# Reading a minibinder's interface with phosphatidylserine decarboxylase

The target is phosphatidylserine decarboxylase from Carnobacteriaceae.

Target sequence: MVKVYQRETKSIIEPKEYQAAWLKRLYQTKWGNVLLPMVTSPLFSIAWTAIDHTRLSKNKIAPFVKEYDINLSDYESANYQSFAKFFIRKLKATNVYVSPSNRVCAVAQAKLLTVPIHSDQTFIVKGQNYHLEDILQDRSLADYYEGGTLFIYRLAVDDYHRYLVSETGTVIHRRKIRGKLHTVREIAQQHFQLFKENKREYCLIETKKLGMIMQMEVGALLVGKIYNQPFDSYPRGKEKGWFSLGGSTILVAYPKGTVTVDQDIDYYSNLNTETQVNIGEGIGLKTC

Starting binder: MSYVFEIDDDNVPNSELEKGGVRAYAERDAETGRLIYYVEYKGERYRFDSLSDAVLLLRKIYNQ

The predicted pose of the binder on its target:
Amino acid sequence: MVKVYQRETKSIIEPKEYQAAWLKRLYQTKWGNVLLPMVTSPLFSIAWTAIDHTRLSKNKIAPFVKEYDINLSDYESANYQSFAKFFIRKLKATNVYVSPSNRVCAVAQAKLLTVPIHSDQTFIVKGQNYHLEDILQDRSLADYYEGGTLFIYRLAVDDYHRYLVSETGTVIHRRKIRGKLHTVREIAQQHFQLFKENKREYCLIETKKLGMIMQMEVGALLVGKIYNQPFDSYPRGKEKGWFSLGGSTILVAYPKGTVTVDQDIDYYSNLNTETQVNIGEGIGLKTC
Amino acid sequence: MSYVFEIDDDNVPNSELEKGGVRAYAERDAETGRLIYYVEYKGERYRFDSLSDAVLLLRKIYNQ
């Protein structure tokens, strides 16, 4: 069970893990040998996703809202006809907060981990080693961020799945990177490297004072889709896009000397502990 | 003036940018399967093995 720091209460919590318990139970039981190939197959995943788009999944919404204590009054009024529609619920405009412009703002509601970038070294996230060059599929781009800071946003199923752009700027480049197919065994044993192997897309945002910022969305295994708006320019805090169904990750890289991480987030990140953050929340300070 | 050099790793080759006397594109190397990136500007053709190097040249051109 992963521990997460909550800034609001200044305490550590153990958030509920959606689906992990049932998958582990299925794998560890005698029924697992019978059911595991079926429930982890591509066909089952497609059928499961299709159900969440139907009216049959509407009945999942009320128990989910109660389980995760979601306040539906914070969101635009909607008669959600499926779980997929609820998943991409949109905050009321009056409830969208963006921290003052001297702050680094969180692009999403997420469990945040920050790491210093050493482009020739690996870093560890949830027990997996990553090299920035492999995540970006570009050594020179990884070298550009040497000495900078990587913000790793893990969006859980109960988090808000729409996300912002972190800084005012002009997109000068976009790239979509192909995802890798995973075997049933790899999924069940969590022997896969999400940031290296999942389909993902990034943009490079030219800013006036923070250099070139990289923002990457990493899709969920098999079924997650990334929907990005087609804008070439974003004001800070504008909605960039959203994820459809599934847990997802956002990576944001800031060049050397451009930002610092808030002390509490940095402290717990050095202990490999994520911090729960709200969309638009101040999580760092611009140095310029 | 804004410009965006776009690459979809599953949809190459194509011309990803042609604007303001600048042309940028990628081609897949038949021998290695890797992408090679090109920028054409003022009658010169620049070849890059790294996408970020091509983007950095575009950034310099755009900021002139």

Every structure here, and every gain, loss or tie, is a computational estimate rather than a measurement.

## 1. E6A and Y37S

Problem: The binder's E6, on its first strand, forms a salt bridge with target R174, while Y37 has no steady target contact. True or false: E6A with Y37S costs predicted binding.

Solution: True, and no reliable pose emerges. Losing the charge pair may matter, though Y37S could contribute. The starting binder remains the parent.

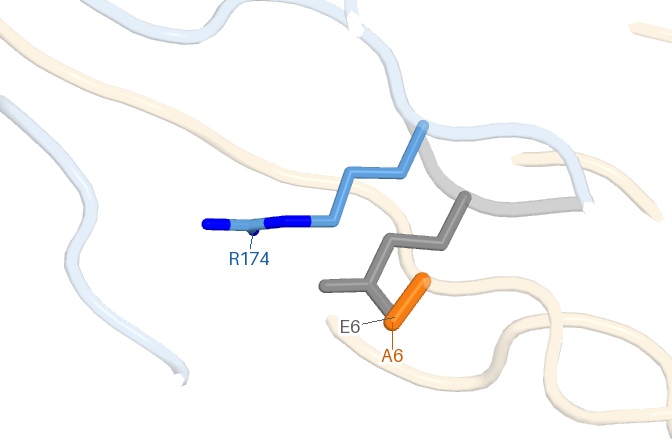
E6A beside target R174, with the old side chain gray, the new one orange and target residues blue. Only one of the repeated predictions is pictured each time, with dashes for its possible hydrogen bonds; the text follows the consensus of the predictions, so the two can differ.

## 2. E6D and I7Y

Problem: E6D shortens the partner of target R174, and I7Y enlarges a side chain resting on target H173 and R175. Is this mutant predicted to bind more strongly?

Solution: No, it appears weaker than the parent, and its placement is uncertain. Either reduced reach or added bulk could be responsible.

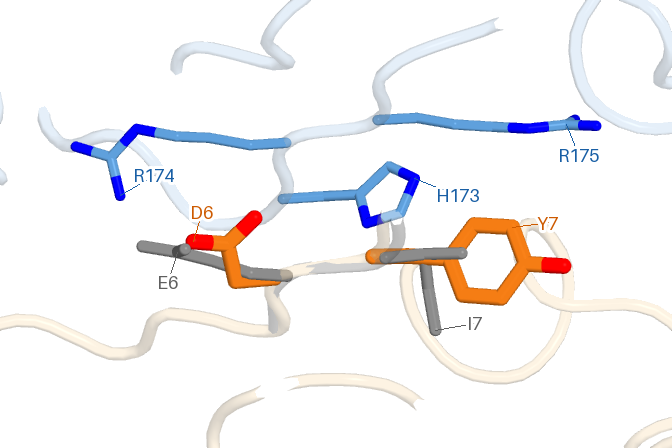
I7Y and E6D with target H173, R174 and R175.

## 3. L51A and R59N

Problem: On the binder's helix, L51 lies against target H173 and R175, while R59 touches target I172 and pairs with E206. With L51A and R59N, does the modelled binder hold on as well?

Solution: Yes, and far better, making this the new parent. A51 keeps the backbone hydrogen bond to target D138, and N59 only grazes target I172. Lost contacts do not explain the gain; relief of crowding is one possibility.

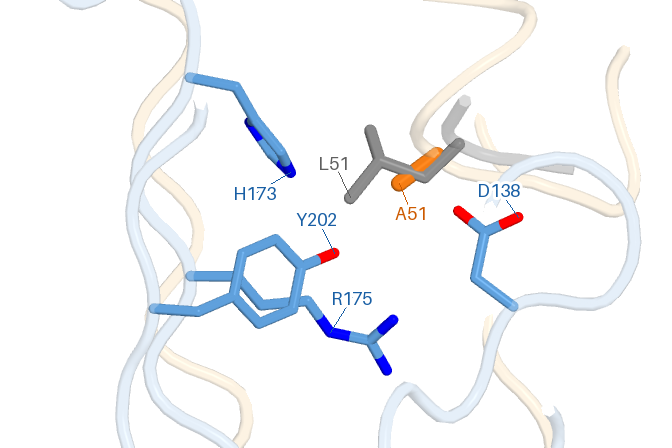
L51A with target D138, H173, R175 and Y202.

## 4. D9P

Problem: The binder's loop residue D9 forms a salt bridge with target R175 and a backbone hydrogen bond with K176. Does D9P sacrifice predicted binding strength?

Solution: Yes, a great deal. P9 rests against target K176 and R178 but loses both interactions. That likely explains the drop, since proline has neither a charge nor a backbone NH.

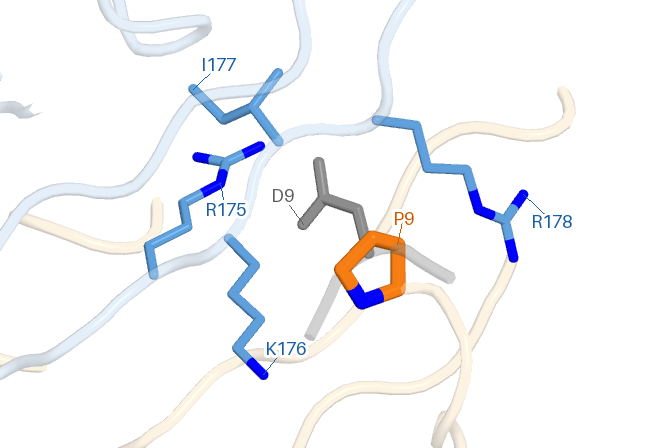
D9P with target R175, K176, I177 and R178.

## 5. R28D

Problem: The binder's R28, on its third strand, sits near another positive charge, target R178. Is R28D harmful or helpful to the modelled complex?

Solution: Neither; it is roughly neutral, and the parent keeps R28. D28 finds no steady target contact, and the tie suggests that any repulsion costs little.

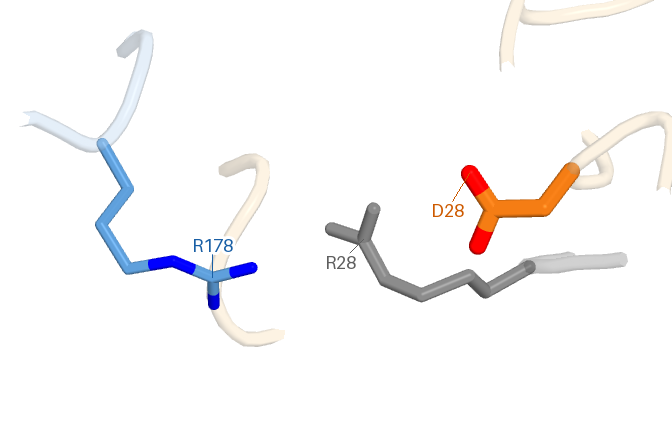
R28D near target R178.

## 6. V4F and R28W

Problem: The binder's loop residue V4 touches target V171 and D232, and R28 lies near target R178. True or false: V4F with R28W costs predicted binding.

Solution: True, and heavily, leaving no dependable pose. The large rings may be hard to accommodate, but their effects cannot be separated.

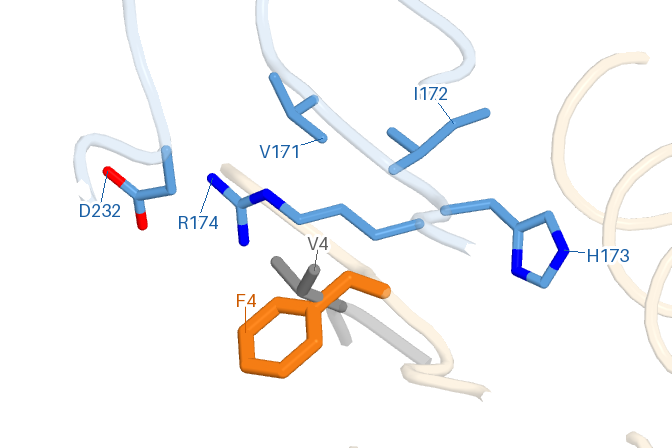
V4F among target V171, I172, H173, R174 and D232.

## 7. S50E

Problem: S50, just before the binder's helix, hydrogen-bonds to target D138 and S140. Is the S50E mutant predicted to bind more strongly?

Solution: Yes, and it becomes the parent. E50 lies along target D138, R139 and S140 and hydrogen-bonds to the R139 backbone. These contacts apparently outweigh the nearby negative charges of target E133 and D138.

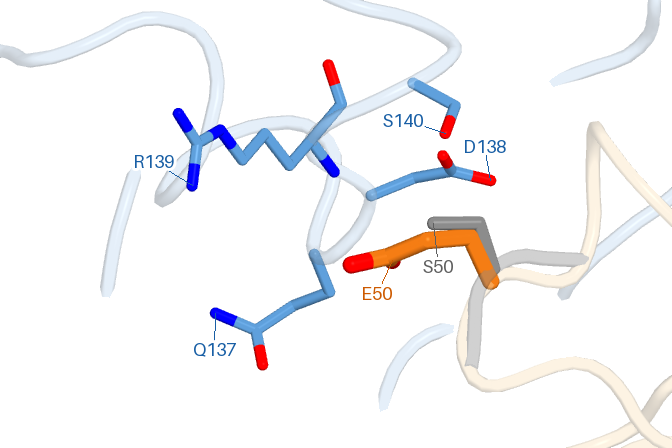
S50E with target Q137, D138, R139 and S140.

## 8. D8I

Problem: D8, ending the binder's first strand, leans on target K176. Is the D8I mutant expected to hold on as well as its parent?

Solution: No, far less well, and it cannot be placed with confidence. An acid probably suits the neighbouring lysine better than a branched hydrocarbon does.

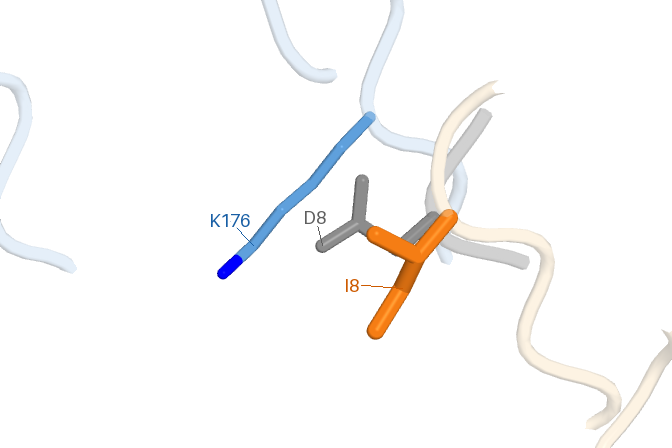
D8I beside target K176.

## 9. L35V and E50D

Problem: L35, on the binder's fourth strand, brushes target R175, while E50 reaches the backbone of target R139. Do L35V and E50D sacrifice computed binding strength?

Solution: Yes, severely, with no trustworthy pose to inspect. Aspartate may fit less well, or valine may disturb the binder's own packing.

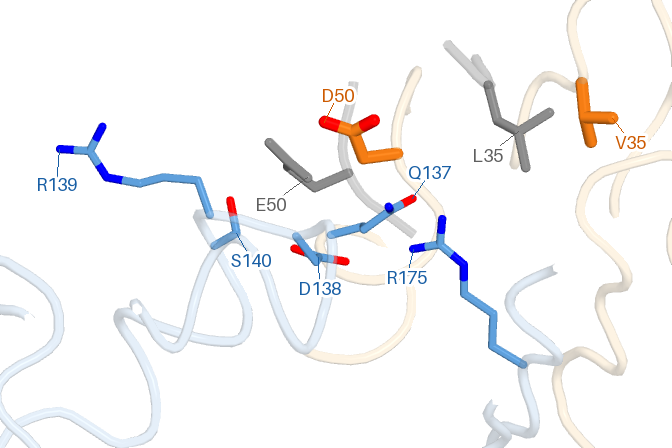
E50D and L35V with target Q137 to S140 and R175.

## 10. F5M and E6D

Problem: The binder's F5 pairs its backbone with target I172 and R174, and E6 forms a salt bridge with the latter. Are F5M and E6D harmful or helpful to the predicted complex?

Solution: Harmful. Those interactions survive, so local contacts offer little explanation. Elsewhere, binder V4 leaves target D232 and binder D9 loses a hydrogen bond to target R178, hinting at a less well seated strand.

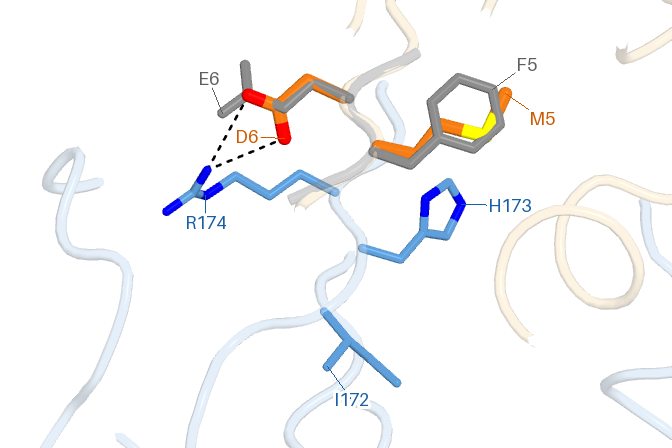
F5M and E6D with target I172, H173 and R174.

## 11. V4Y and E6N

Problem: The parent's V4 touches target V171, H173 and D232, and its E6 pairs with target R174. True or false: V4Y with E6N costs predicted binding.

Solution: True, by a wide margin. Y4 meets target V171 and I172, and N6 contacts target R174 without a salt bridge. Binder F5 loses its backbone pairing, suggesting that this end of the strand loosens.

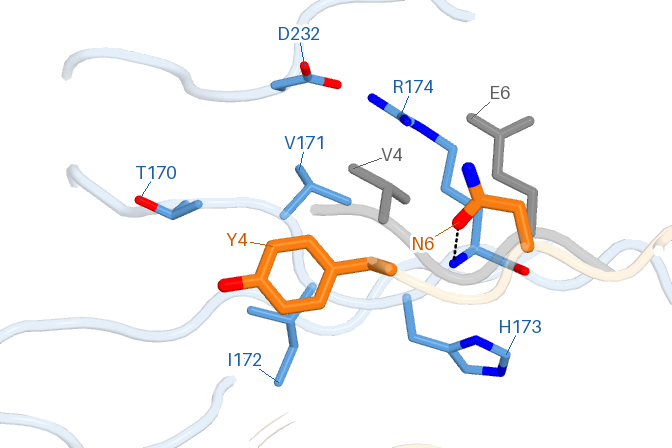
V4Y and E6N with target T170 to R174 and D232.

## 12. I7N and N63Y

Problem: The binder's I7 rests on target H173 and R175, while its helical N63 skims target E206. Is I7N with N63Y predicted to bind more strongly?

Solution: No, far more weakly. The pose shifts, Y63 reaches target T207 and G211, and N7 loses target H173. The new contacts may fail to compensate for putting a polar amide in isoleucine's place.

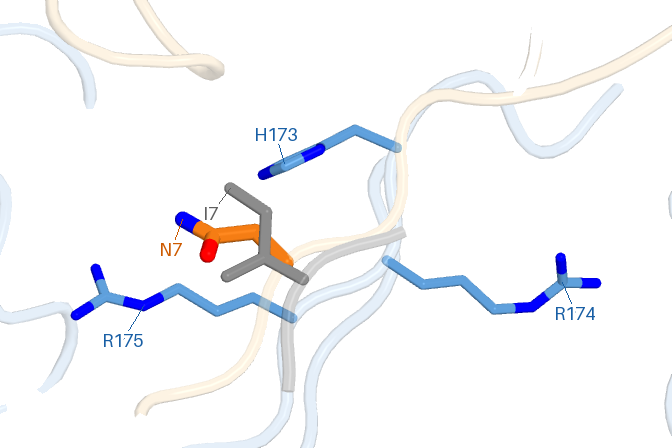
I7N with target H173, R174 and R175.

## 13. I7Y

Problem: Now I7Y alone replaces the side chain touching target H173 and R175. Does the modelled mutant hold on as well as before?

Solution: No, much less well. Y7 retains the backbone pairing and target H173 but loses target R175. Isoleucine's compact, branched shape seems to fit where a flat ring does not.

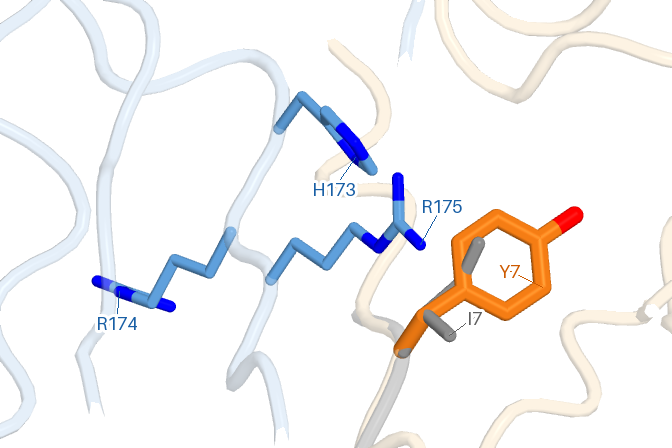
I7Y with target H173, R174 and R175.

## 14. E50N and S52F

Problem: The binder's E50 sits near the target's acidic E133 and D138, and its helical S52 hydrogen-bonds to target D138 and L141. Do E50N and S52F sacrifice predicted strength?

Solution: No, it improves, and both changes are kept. F52 trades serine's side-chain hydrogen bonds for packing against target S140, L141, Y144, L204 and M212. N50 sheds the charge and hydrogen-bonds to target R139 and S140. Covering a largely hydrophobic patch and easing repulsion could both contribute.

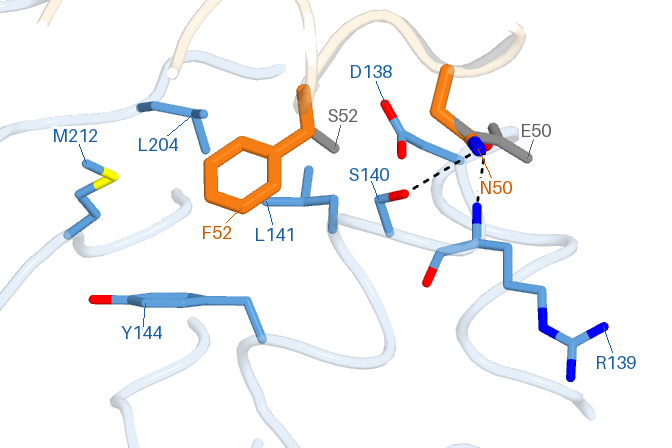
S52F and E50N with target D138 to L141, Y144, L204 and M212.

## 15. A51L and L56K

Problem: On the binder's helix, A51 bonds through its backbone to target D138, and L56 touches target M212. Are A51L and L56K harmful or helpful to the computed complex?

Solution: Very harmful. L51 regains target H173 and R175, but binder I7 loses H173, and K56 makes no steady target contact. Leucine may crowd I7, while lysine may forfeit useful hydrophobic packing.

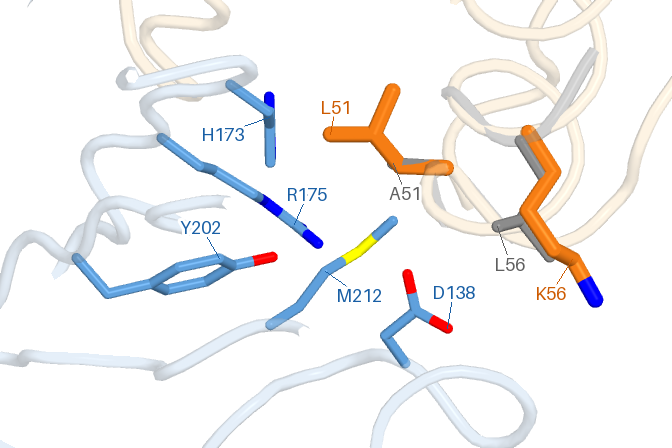
A51L and L56K with target D138, H173, R175, Y202 and M212.

## What the predictions favor

The best design carries S50N, L51A, S52F and R59N. It ranks far above the start, with a confidently predicted interface.

Final binder: MSYVFEIDDDNVPNSELEKGGVRAYAERDAETGRLIYYVEYKGERYRFDNAFDAVLLLNKIYNQ

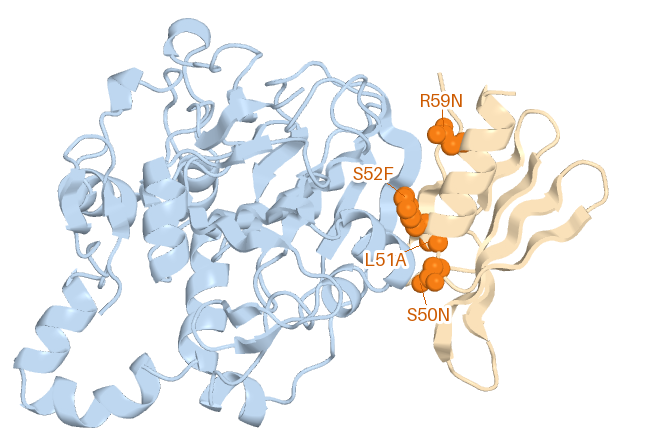
The final complex, with the target pale blue, the binder pale orange and side chains that differ from the start as orange spheres.

The predictions favor a binder strand whose backbone pairs with target I172, R174 and K176. Along it, they prefer compact, hydrophobic I7 and acidic D8 and D9 beside the target's basic residues. Keeping binder V4, F5 and E6 also looks favorable, though that evidence comes from paired changes.

Around the binder's helix, the favored combination is a hydrogen-bonding N50, a small A51, an aromatic F52 on the target's hydrophobic patch, a nonpolar L56 and a neutral N59 near target E206. These preferences also rest on paired changes.

The results argue against proline at binder position 9, isoleucine at 8 and tyrosine at 7, and more tentatively against rings at 4, shorter side chains at 6, bulk at 51 and lysine at 56.